A patch rich in glycine, serine, cysteine and proline offers a binder few large side chains to grip. The site on ferredoxin, a small electron carrier, posed this problem: an antibody Fv had to recognize a surface made largely of loops, where exposed backbone lay among scattered hydrophobic and charged groups. Every structure and binding effect described here was predicted by computation, not measured.

Target sequence: MGDRWHVEVDRSVCIGSGMCVGTAPDGFTLDTARQSHPTHPETDAAEKILEAAESCPVEAITLTLLGSGEVVFPPED

Starting Fv: VH: EVQLVESGGGLVKPGGSLRLSCAASGFTFITYVMHWVRQTPEKRLEWVATIQGHGDYTYFPDSVKGRFTISRDNAKNSLYLQMNSLRAEDTAVYYCARIGVDEDGYYYLGMGVWGQGTTVTVSS VL: DIVMTQTPLSLSVTPGQPASISCKSSQRPRYKNSFLILNWYLQKPGQSPQLLIYYVSNRASGVPDRFSGSGSGTDFTLKISRVEAEDVGVYYCMQALKRPHTFGGGTKVEIK

Folding the sequences together gives this model.
């Protein structure tokens, strides 16, 4: 019983880099304009999904815990 | 082979309007974020507008917000800049620009490809 | 807005000698990731600007390896190891992390 996440991509900053699909191909899908969408917006916590969020140079991906809404990524500070 | 060709520049009086076009070829137009960038007579570069591939998100600096509109026609591989309420400080060479792509096929932010520019002069 | 300050305003360089251009930003562009979205452009006489370096240190396709970029925090540098006649023009840095995207004022490079 791992944590479950809400995965959000901020389309206002997404540039269609392809990096999130390259890092987590099961977690993200590119649409016809190469904009990234979570394949499953509510999903089990997964290291590849966190890695995709951490490696996004425009910081478009937000991960929160389902239920509580606590932010998993990006971290505070 | 990648080409961006701007057109529609000219002389216009203050308060007037002008529409710039950019014809794109040699790449899959809809997948690229596009920009307009201008160069003043003093040779300063200023970002003017950005539009995402779907055309649904657009961005402007405060200097042109509310006066300029960016749009694209993905079926015609064309980018547009509608300029209204023109001022003397809008005098510049206007460039169409596309974001970059690396050797692995990942897109990166910035102006990777530039057109030749079209000149807009706003003068009495 | 992030202000980008370039120095020097102009350089006169003997062919074959190195050149160095500085770009300083008024704010550190970052958060948790380490990406710095600072690019360098060259505008040769009579031409449109062209991308040289993206994300601080990556050369764009077709850019000779005599061009290198470096920097961190707010201080960035473009170096040309051996200036050639074709390198003449105006060099601009640009930050594209935070809107509005802003350019430096330019550095003119000439051959003496």
């Amino acid at each position: 019983m791992g944590d479950r996440w809400h995965v959000e991509v901020d389309r206002s900053v997404c540039i269609g880099s392809g990096m999130c699909v390259g890092t987590a191909p099961d977690g993200f899908t590119l649409d016809t304009a190469r904009q990234s969408h979570p394949t499953h917006p509510e999903t089990d916590a997964a290291e590849k999904i966190l890695e995709a969020a951490e490696s996004c140079p425009v910081e478009a991906i937000t991960l929160t815990l389902l239920g509580s809404g606590e932010v998993v990524f990006p971290p505070e500070d | 082979e990648v080409q961006l060709v701007e057109s529609g520049g000219g002389l216009v009086k203050p308060g007037g309007s002008l529409r710039l076009s950019c014809a794109a070829s040699g790449f899959t137009f809809i997948t690229y974020v596009m920009h307009w960038v201008r160069q003043t007579p003093e040779k300063r570069l200023e970002w003017v507008a950005t539009i995402q591939g779907h055309g649904d998100y657009t961005y402007f600096p405060d200097s042109v917000k509310g006066r300029f509109t960016i749009s694209r026609d993905n079926a015609k591989n064309s980018l547009y800049l509608q300029m209204n309420s023109l001022r003397a400080e809008d005098t510049a060479v206007y460039y169409c620009a596309r974001i970059g792509v690396d050797e692995d096929g990942y897109y990166y932010l910035g102006m990777g490809v530039w057109g030749q520019g079209t000149t807009v002069t706003v003068s009495s | 807005d992030i202000v980008m300050t370039q120095t020097p305003l102009s350089l006169s360089v003997t062919p074959g000698q190195p050149a160095s251009i500085s770009c300083k930003s008024s704010q550190r562009p970052r958060y948790k990731n380490s990406f710095l979205i600072l690019n360098w452009y060259l505008q040769k006489p009579g031409q449109s600007p062209q991308l040289l370096i993206y994300y601080v240190s990556n050369r764009a396709s077709g850019v000779p390896d005599r061009f290198s970029g470096s920097g961190s925090g707010t201080d960035f540098t473009l170096k040309i190891s051996r200036v050639e006649a074709e390198d003449v023009g105006v060099y601009y840095c640009m930050q594209a992390l935070k809107r509005p995207h802003t350019f430096g004022g330019g550095t003119k490079v000439e051959i003496k």

Binder residues carry the label HC (heavy chain) or LC (light chain), and numbering runs sequentially along each chain rather than by an antibody scheme. Each trial was made from, and compared with, the best design so far, called the baseline.

## Trial 1: HC Q52N/L109F

HC Q52N/L109F scored far below the starting design. HC Q52 had hydrogen-bonded to target Q35 and to the backbone of target R11, S12 and C14, while HC L109 had rested against target I15. The variant could not be placed reliably, and the effects of its two substitutions could not be separated.

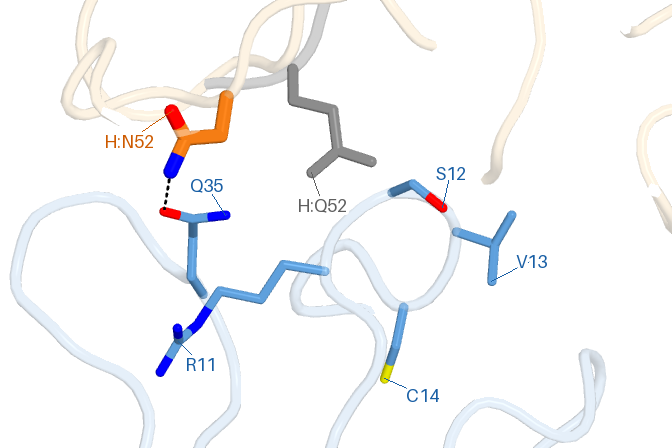
HC Q52N, with the old side chain in gray, the new in orange, and target R11, S12, V13, C14 and Q35 in blue. Dashes in these pictures mark polar contacts in a single prediction; the text counts only contacts that most of the models share.

## Trial 2: HC Q52T

HC Q52T alone was strongly disfavored by the calculation and gave no dependable model of the complex. Threonine is polar but short and branched, so it probably could not reach the backbone groups that glutamine had engaged.

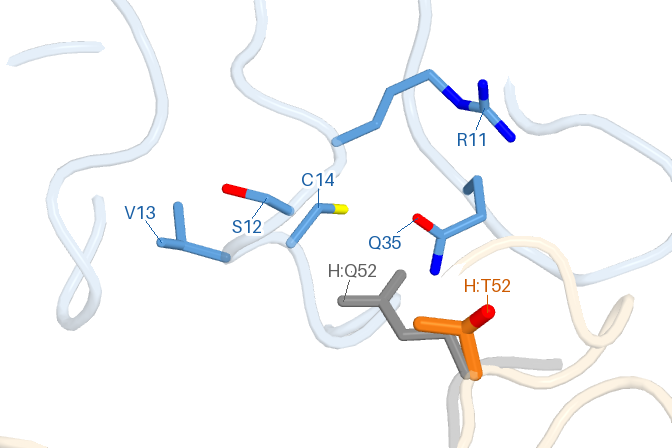
HC Q52T, laid onto the earlier design's pose, with target R11, S12, V13, C14 and Q35.

## Trial 3: HC I30H/L109F

HC I30H/L109F came out far behind in the prediction. Rings replaced two aliphatic side chains that had lain against target A33 and I15, respectively. A poorer fit was plausible, but the binding geometry was too uncertain to show it.

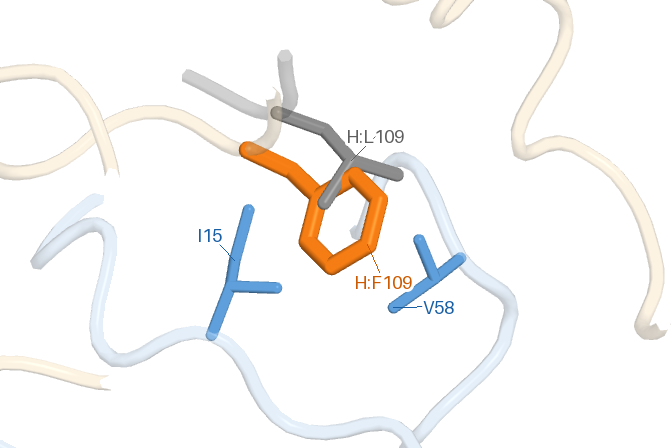
HC L109F beside target I15 and V58.

## Trial 4: LC N33V

LC N33V scored about level with the baseline and was not kept. The asparagine had hydrogen-bonded to the backbone of target C56 and touched target E59, whereas valine made no consistent contact. HC Q52 also lost its bond to the target R11 backbone. These bonds apparently added little, perhaps because polar groups must give up water to form them.

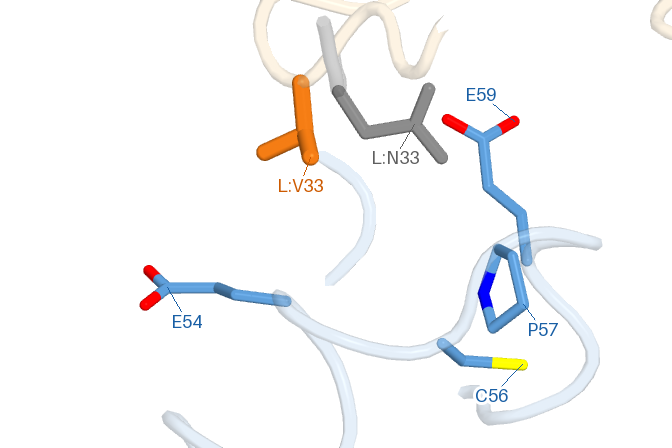
LC N33V with target E54, C56, P57 and E59.

## Trial 5: HC T31S

With HC T31S, the modelled interaction got weaker. Threonine had packed against target R34, and serine lacks its methyl group. That small nonpolar surface may have mattered, although no trustworthy pose was available to confirm it.

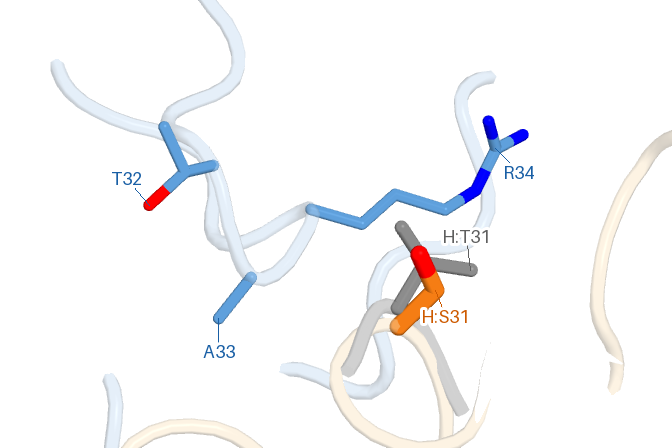
HC T31S near target T32, A33 and R34.

## Trial 6: HC Y107L

HC Y107L was predicted to bind much worse. The tyrosine had covered target G16, S17 and R34 and formed a backbone-to-backbone hydrogen bond with target S17. The variant had no well-defined placement. A flat ring can lie closely over a glycine-containing loop, which branched leucine probably could not do.

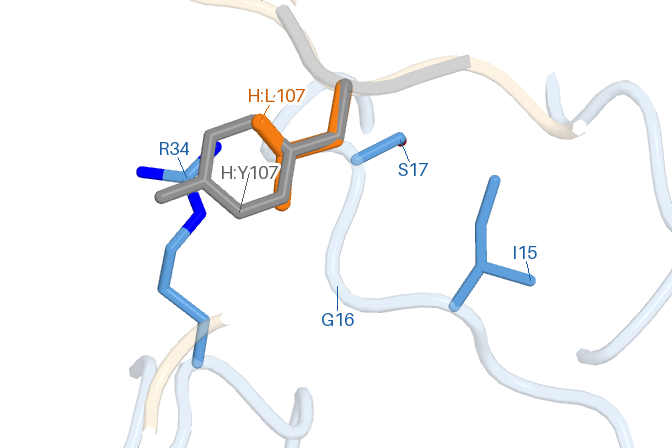
HC Y107L with target I15, G16, S17 and R34.

## Trial 7: LC Y31R

LC Y31R came out ahead in the prediction and became the baseline. Tyrosine had leaned on target E59 and P74. Arginine formed a salt bridge with target E59 and lay against target P75 and D77. A long, positively charged side chain appeared to suit this acidic region.

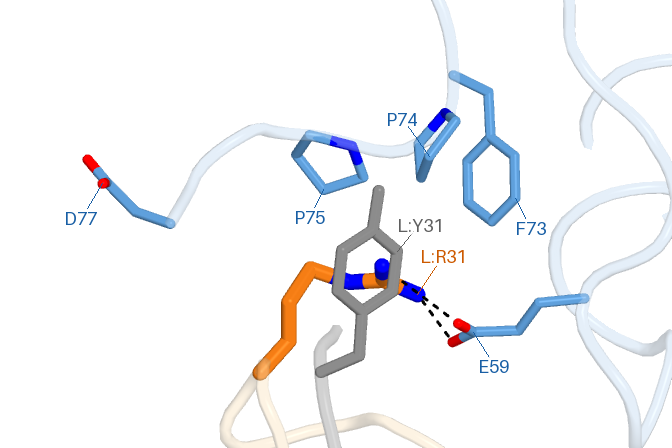
LC Y31R with target E59, F73, P74, P75 and D77.

## Trial 8: HC G53A/D56G/G105A

HC G53A/D56G/G105A scored far below the new baseline. HC G53 had grazed target A33, HC D56 had formed a salt bridge with target R11, and the HC G105 backbone had hydrogen-bonded to target R34. With no reliable pose, the lost charge could not be distinguished from altered loop flexibility as the cause.

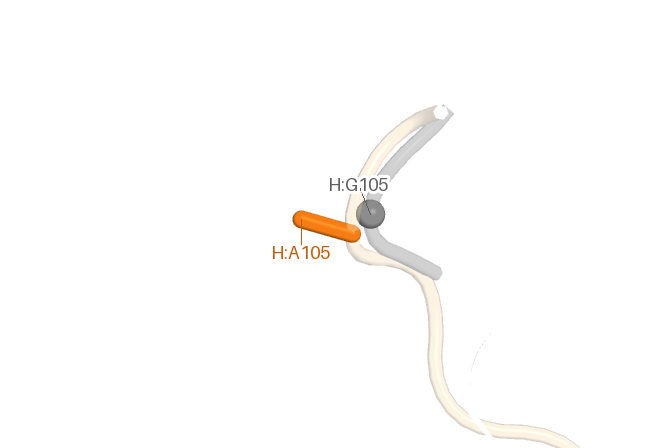
HC G105A, with no target residue near enough to be drawn.

## Trial 9: HC T31S/Q52N and LC R31N

HC T31S/Q52N with LC R31N was heavily disfavored by the calculation. HC S31 still met target R34 but no longer target A33, and HC N52 lacked glutamine's bonds to the backbone of target S12 and C14. Target E59 lost its salt bridges to both LC R31 and LC R30. A new bond from LC N33 to the target E54 backbone evidently did not compensate.

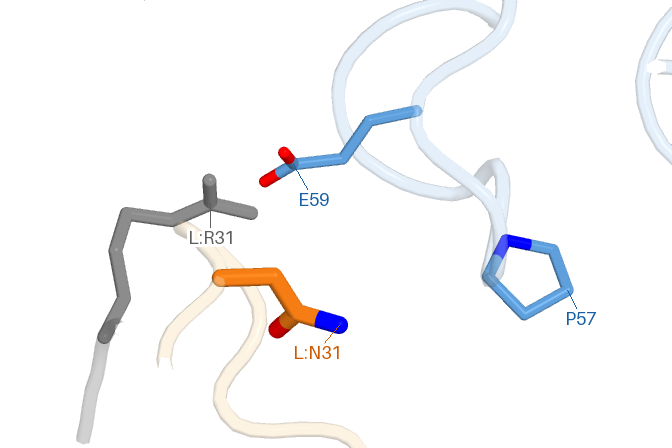
LC R31N with target P57 and E59, the old binder laid onto the new pose.

## Trial 10: HC T31Y/Y108F and LC F35Q

Combining HC T31Y/Y108F with LC F35Q made the modelled interaction much weaker. Yet HC Y31 still met target A33 and R34, HC F108 still skimmed target I15, and LC Q35 stayed against target P57. HC Y107 even gained packing with target S17, so the contacts did not explain the result.

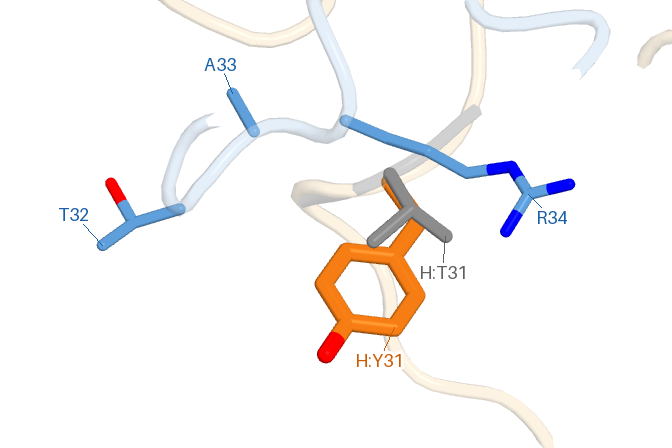
HC T31Y beside target T32, A33 and R34.

## Trial 11: HC Y59Q/Y106L and LC S34R

HC Y59Q/Y106L with LC S34R scored above the baseline, and all three substitutions were carried forward. HC Q59 preserved tyrosine's hydrogen bond to the target S12 backbone, and HC L106 remained against target G18 and M19, although HC Q52 lost its bond to target C14. LC R34 only brushed target E54, as serine had brushed target E59. Positive charge near these acids may have helped, but no substitution could be credited individually.

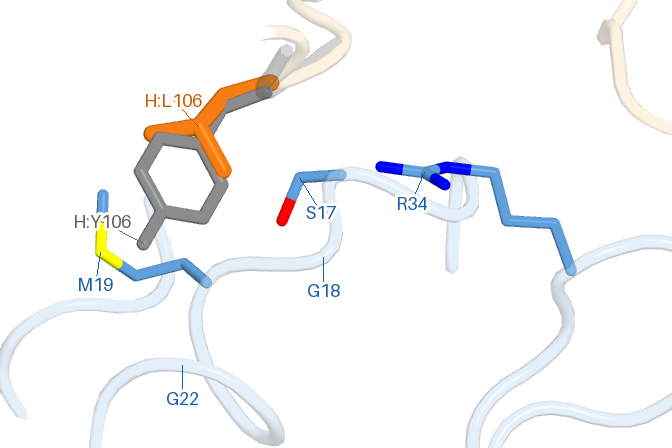
HC Y106L with target S17, G18, M19, G22 and R34.

## Trial 12: HC L109Y

HC L109Y was predicted to bind worse. Tyrosine met the same target residues as leucine, I15 and V58, and LC N33 gained a hydrogen bond to target E59. The larger, more polar ring presumably fitted these aliphatic partners less well.

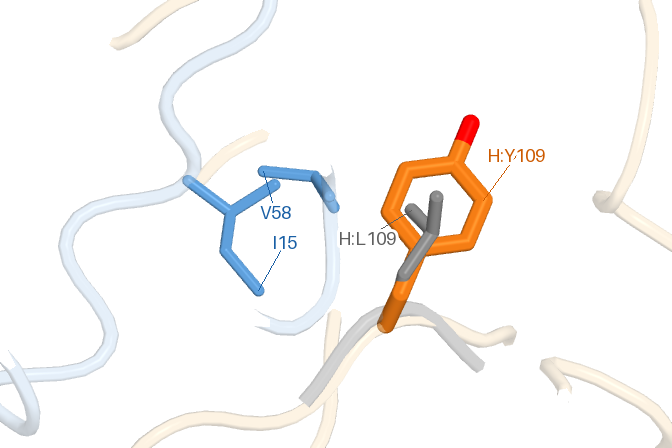
HC L109Y with target I15 and V58.

## Trial 13: HC Y108H and LC R34G

HC Y108H paired with LC R34G came out behind in the prediction. Histidine, like tyrosine, made only glancing contact with target I15, while glycine gave up arginine's marginal contact with target E54. Such small changes explained little, though the loss of positive charge may have contributed.

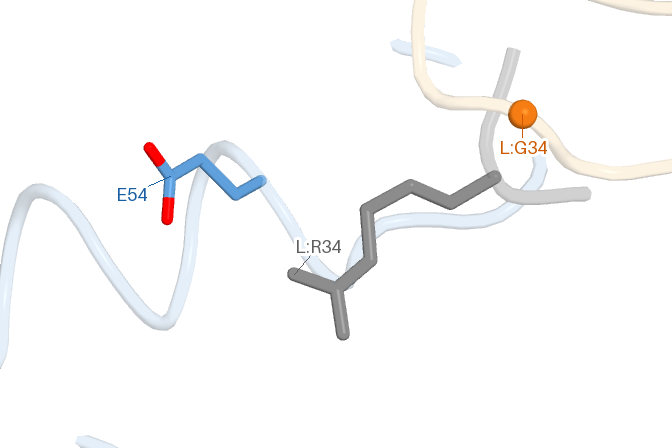
LC R34G near target E54.

## Trial 14: HC D56N/Y107R

HC D56N/Y107R scored far below the baseline, and its placement was uncertain. One substitution removed the charge that had paired with target R11. The other replaced the ring over target G16 and S17 with a cation that target R34 might repel. Either could have been costly.

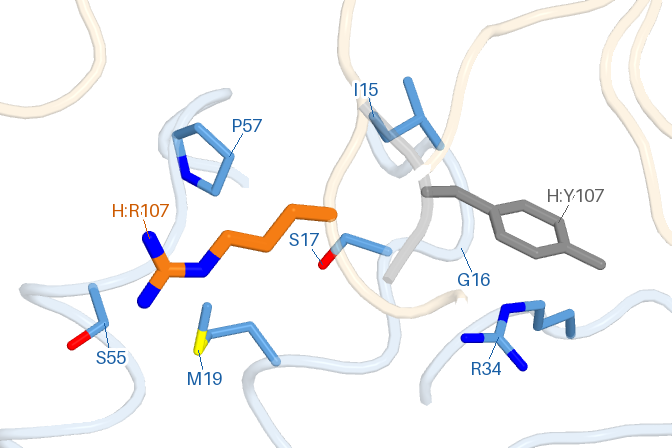
HC Y107R, laid onto the earlier design's pose, with target I15, G16, S17, M19, R34, S55 and P57.

## Trial 15: HC L106Y and LC F35I

HC L106Y with LC F35I was favored by the calculation and became the baseline. The restored HC Y106 covered target G18 and M19, as leucine had. LC I35 kept only target P57 of phenylalanine's partners, giving up target S55 and C56, and LC R31 gained contact with target F73. Which substitution supplied the advantage remained unresolved.

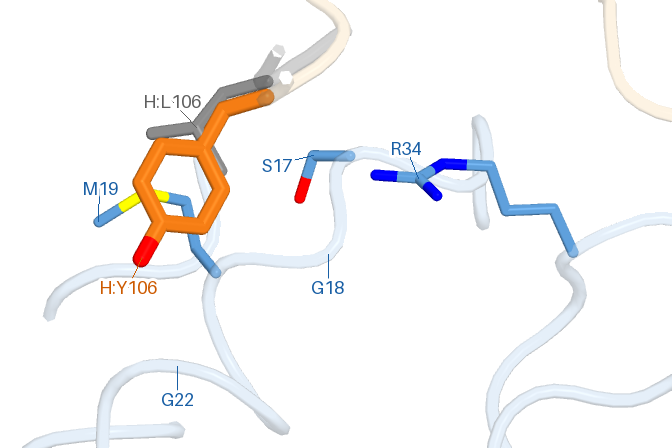
HC L106Y with target S17, G18, M19, G22 and R34.

## Trial 16: LC R34Y

After LC R34Y, the modelled interaction got far weaker. Arginine had by now settled against target E59, which tyrosine scarcely reached. LC R31 also lost its salt bridge to that glutamate and its packing with target F73 and P75, while LC K32 gained contact with target P74 and the LC N33 backbone bonded to target E59. The substitution seemed to rearrange the loop's contacts as well as remove a charge.

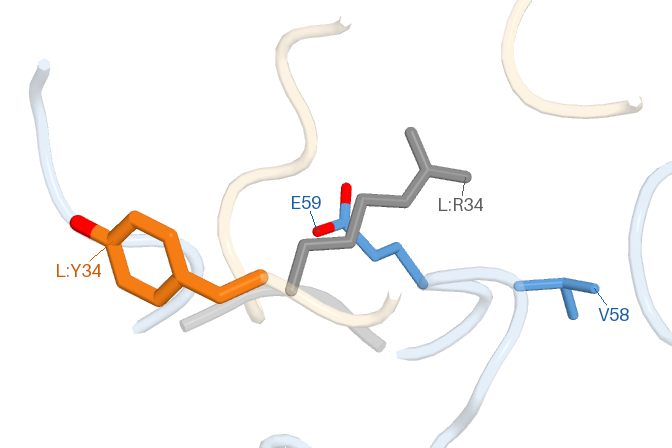
LC R34Y beside target V58 and E59.

## Trial 17: HC I99F

HC I99F scored below the baseline. Phenylalanine packed against target I15, which isoleucine had only grazed, so lost contact was no explanation. The ring may have crowded its surroundings.

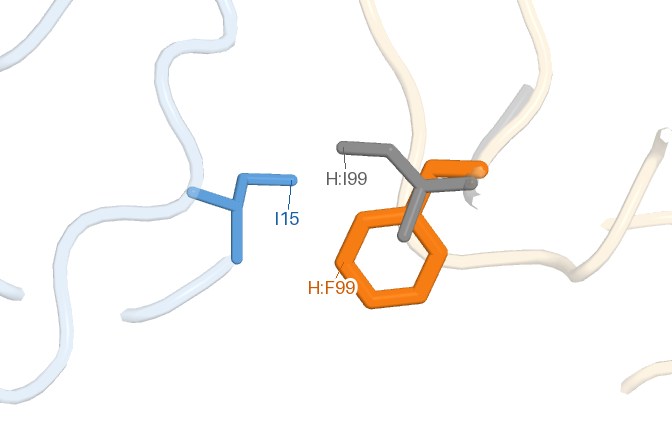
HC I99F with target I15.

## Trial 18: HC I30D/T31G/Q52N

HC I30D/T31G/Q52N came out far behind in the prediction. Packing by HC positions 30 and 31 on target A33 and R34 became marginal, and HC N52 lacked glutamine's bond to the target S12 backbone. HC G105 also lost its bond to target R34. These losses apparently outweighed an added backbone bond from HC Y107 to target S17 and new contact between HC L109 and target V58.

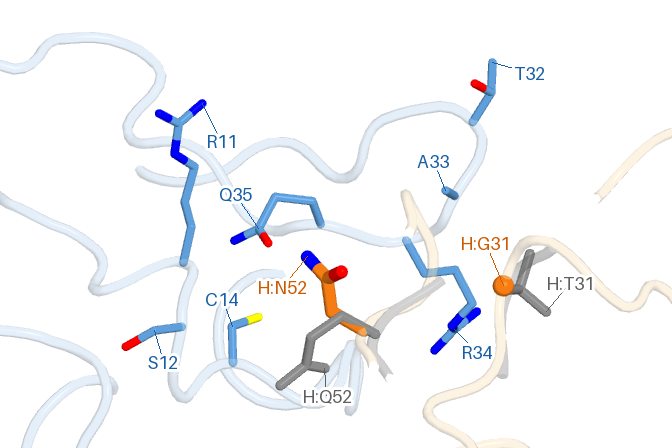
HC T31G/Q52N with target R11, S12, C14, T32, A33, R34 and Q35.

## The resulting design

The design from trial 15 was the best overall and was predicted to bind far better than the start, with a confidently modelled interface. It carried HC Y59Q and LC Y31R/S34R/F35I, HC position 106 having returned to tyrosine.

Final Fv: VH: EVQLVESGGGLVKPGGSLRLSCAASGFTFITYVMHWVRQTPEKRLEWVATIQGHGDYTQFPDSVKGRFTISRDNAKNSLYLQMNSLRAEDTAVYYCARIGVDEDGYYYLGMGVWGQGTTVTVSS VL: DIVMTQTPLSLSVTPGQPASISCKSSQRPRRKNRILILNWYLQKPGQSPQLLIYYVSNRASGVPDRFSGSGSGTDFTLKISRVEAEDVGVYYCMQALKRPHTFGGGTKVEIK

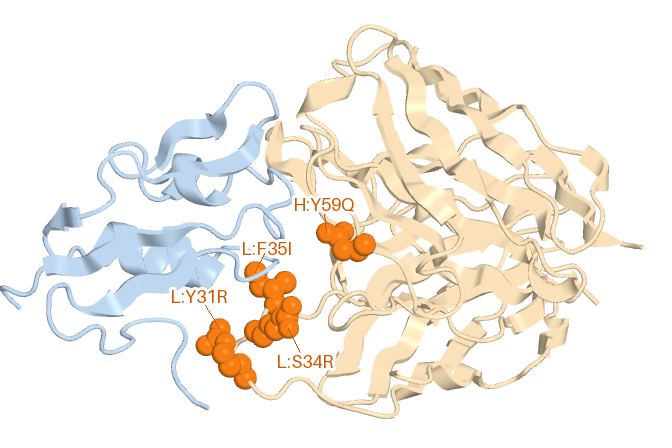
The final complex, with the target in pale blue, the binder in pale orange, and side chains that differ from the start as orange spheres.

The predictions favored a binder that matched each part of the site with different chemistry. The exposed backbone at target S12 called for the reach of HC Q52, supported by a hydrogen-bonding side chain at HC position 59. Target G16 and S17 were best served by the flat ring of HC Y107, with tyrosine or leucine at HC position 106 covering target G18 and M19. HC I30, T31, H54 and G105 held the stretch from target D31 to R34, and LC I35 and Y55 supplied nonpolar surface for target P57. Around target E59 the calculation favored arginine, at both LC positions 31 and 34.

The changes to avoid, by the same predictions, were shortening HC Q52, trimming HC T31 to serine, removing the ring of HC Y107, and giving up positive charge near target E59. Beside target I15, aliphatic HC I99 and L109 were preferred to the aromatic replacements tried, even when a ring made more contact.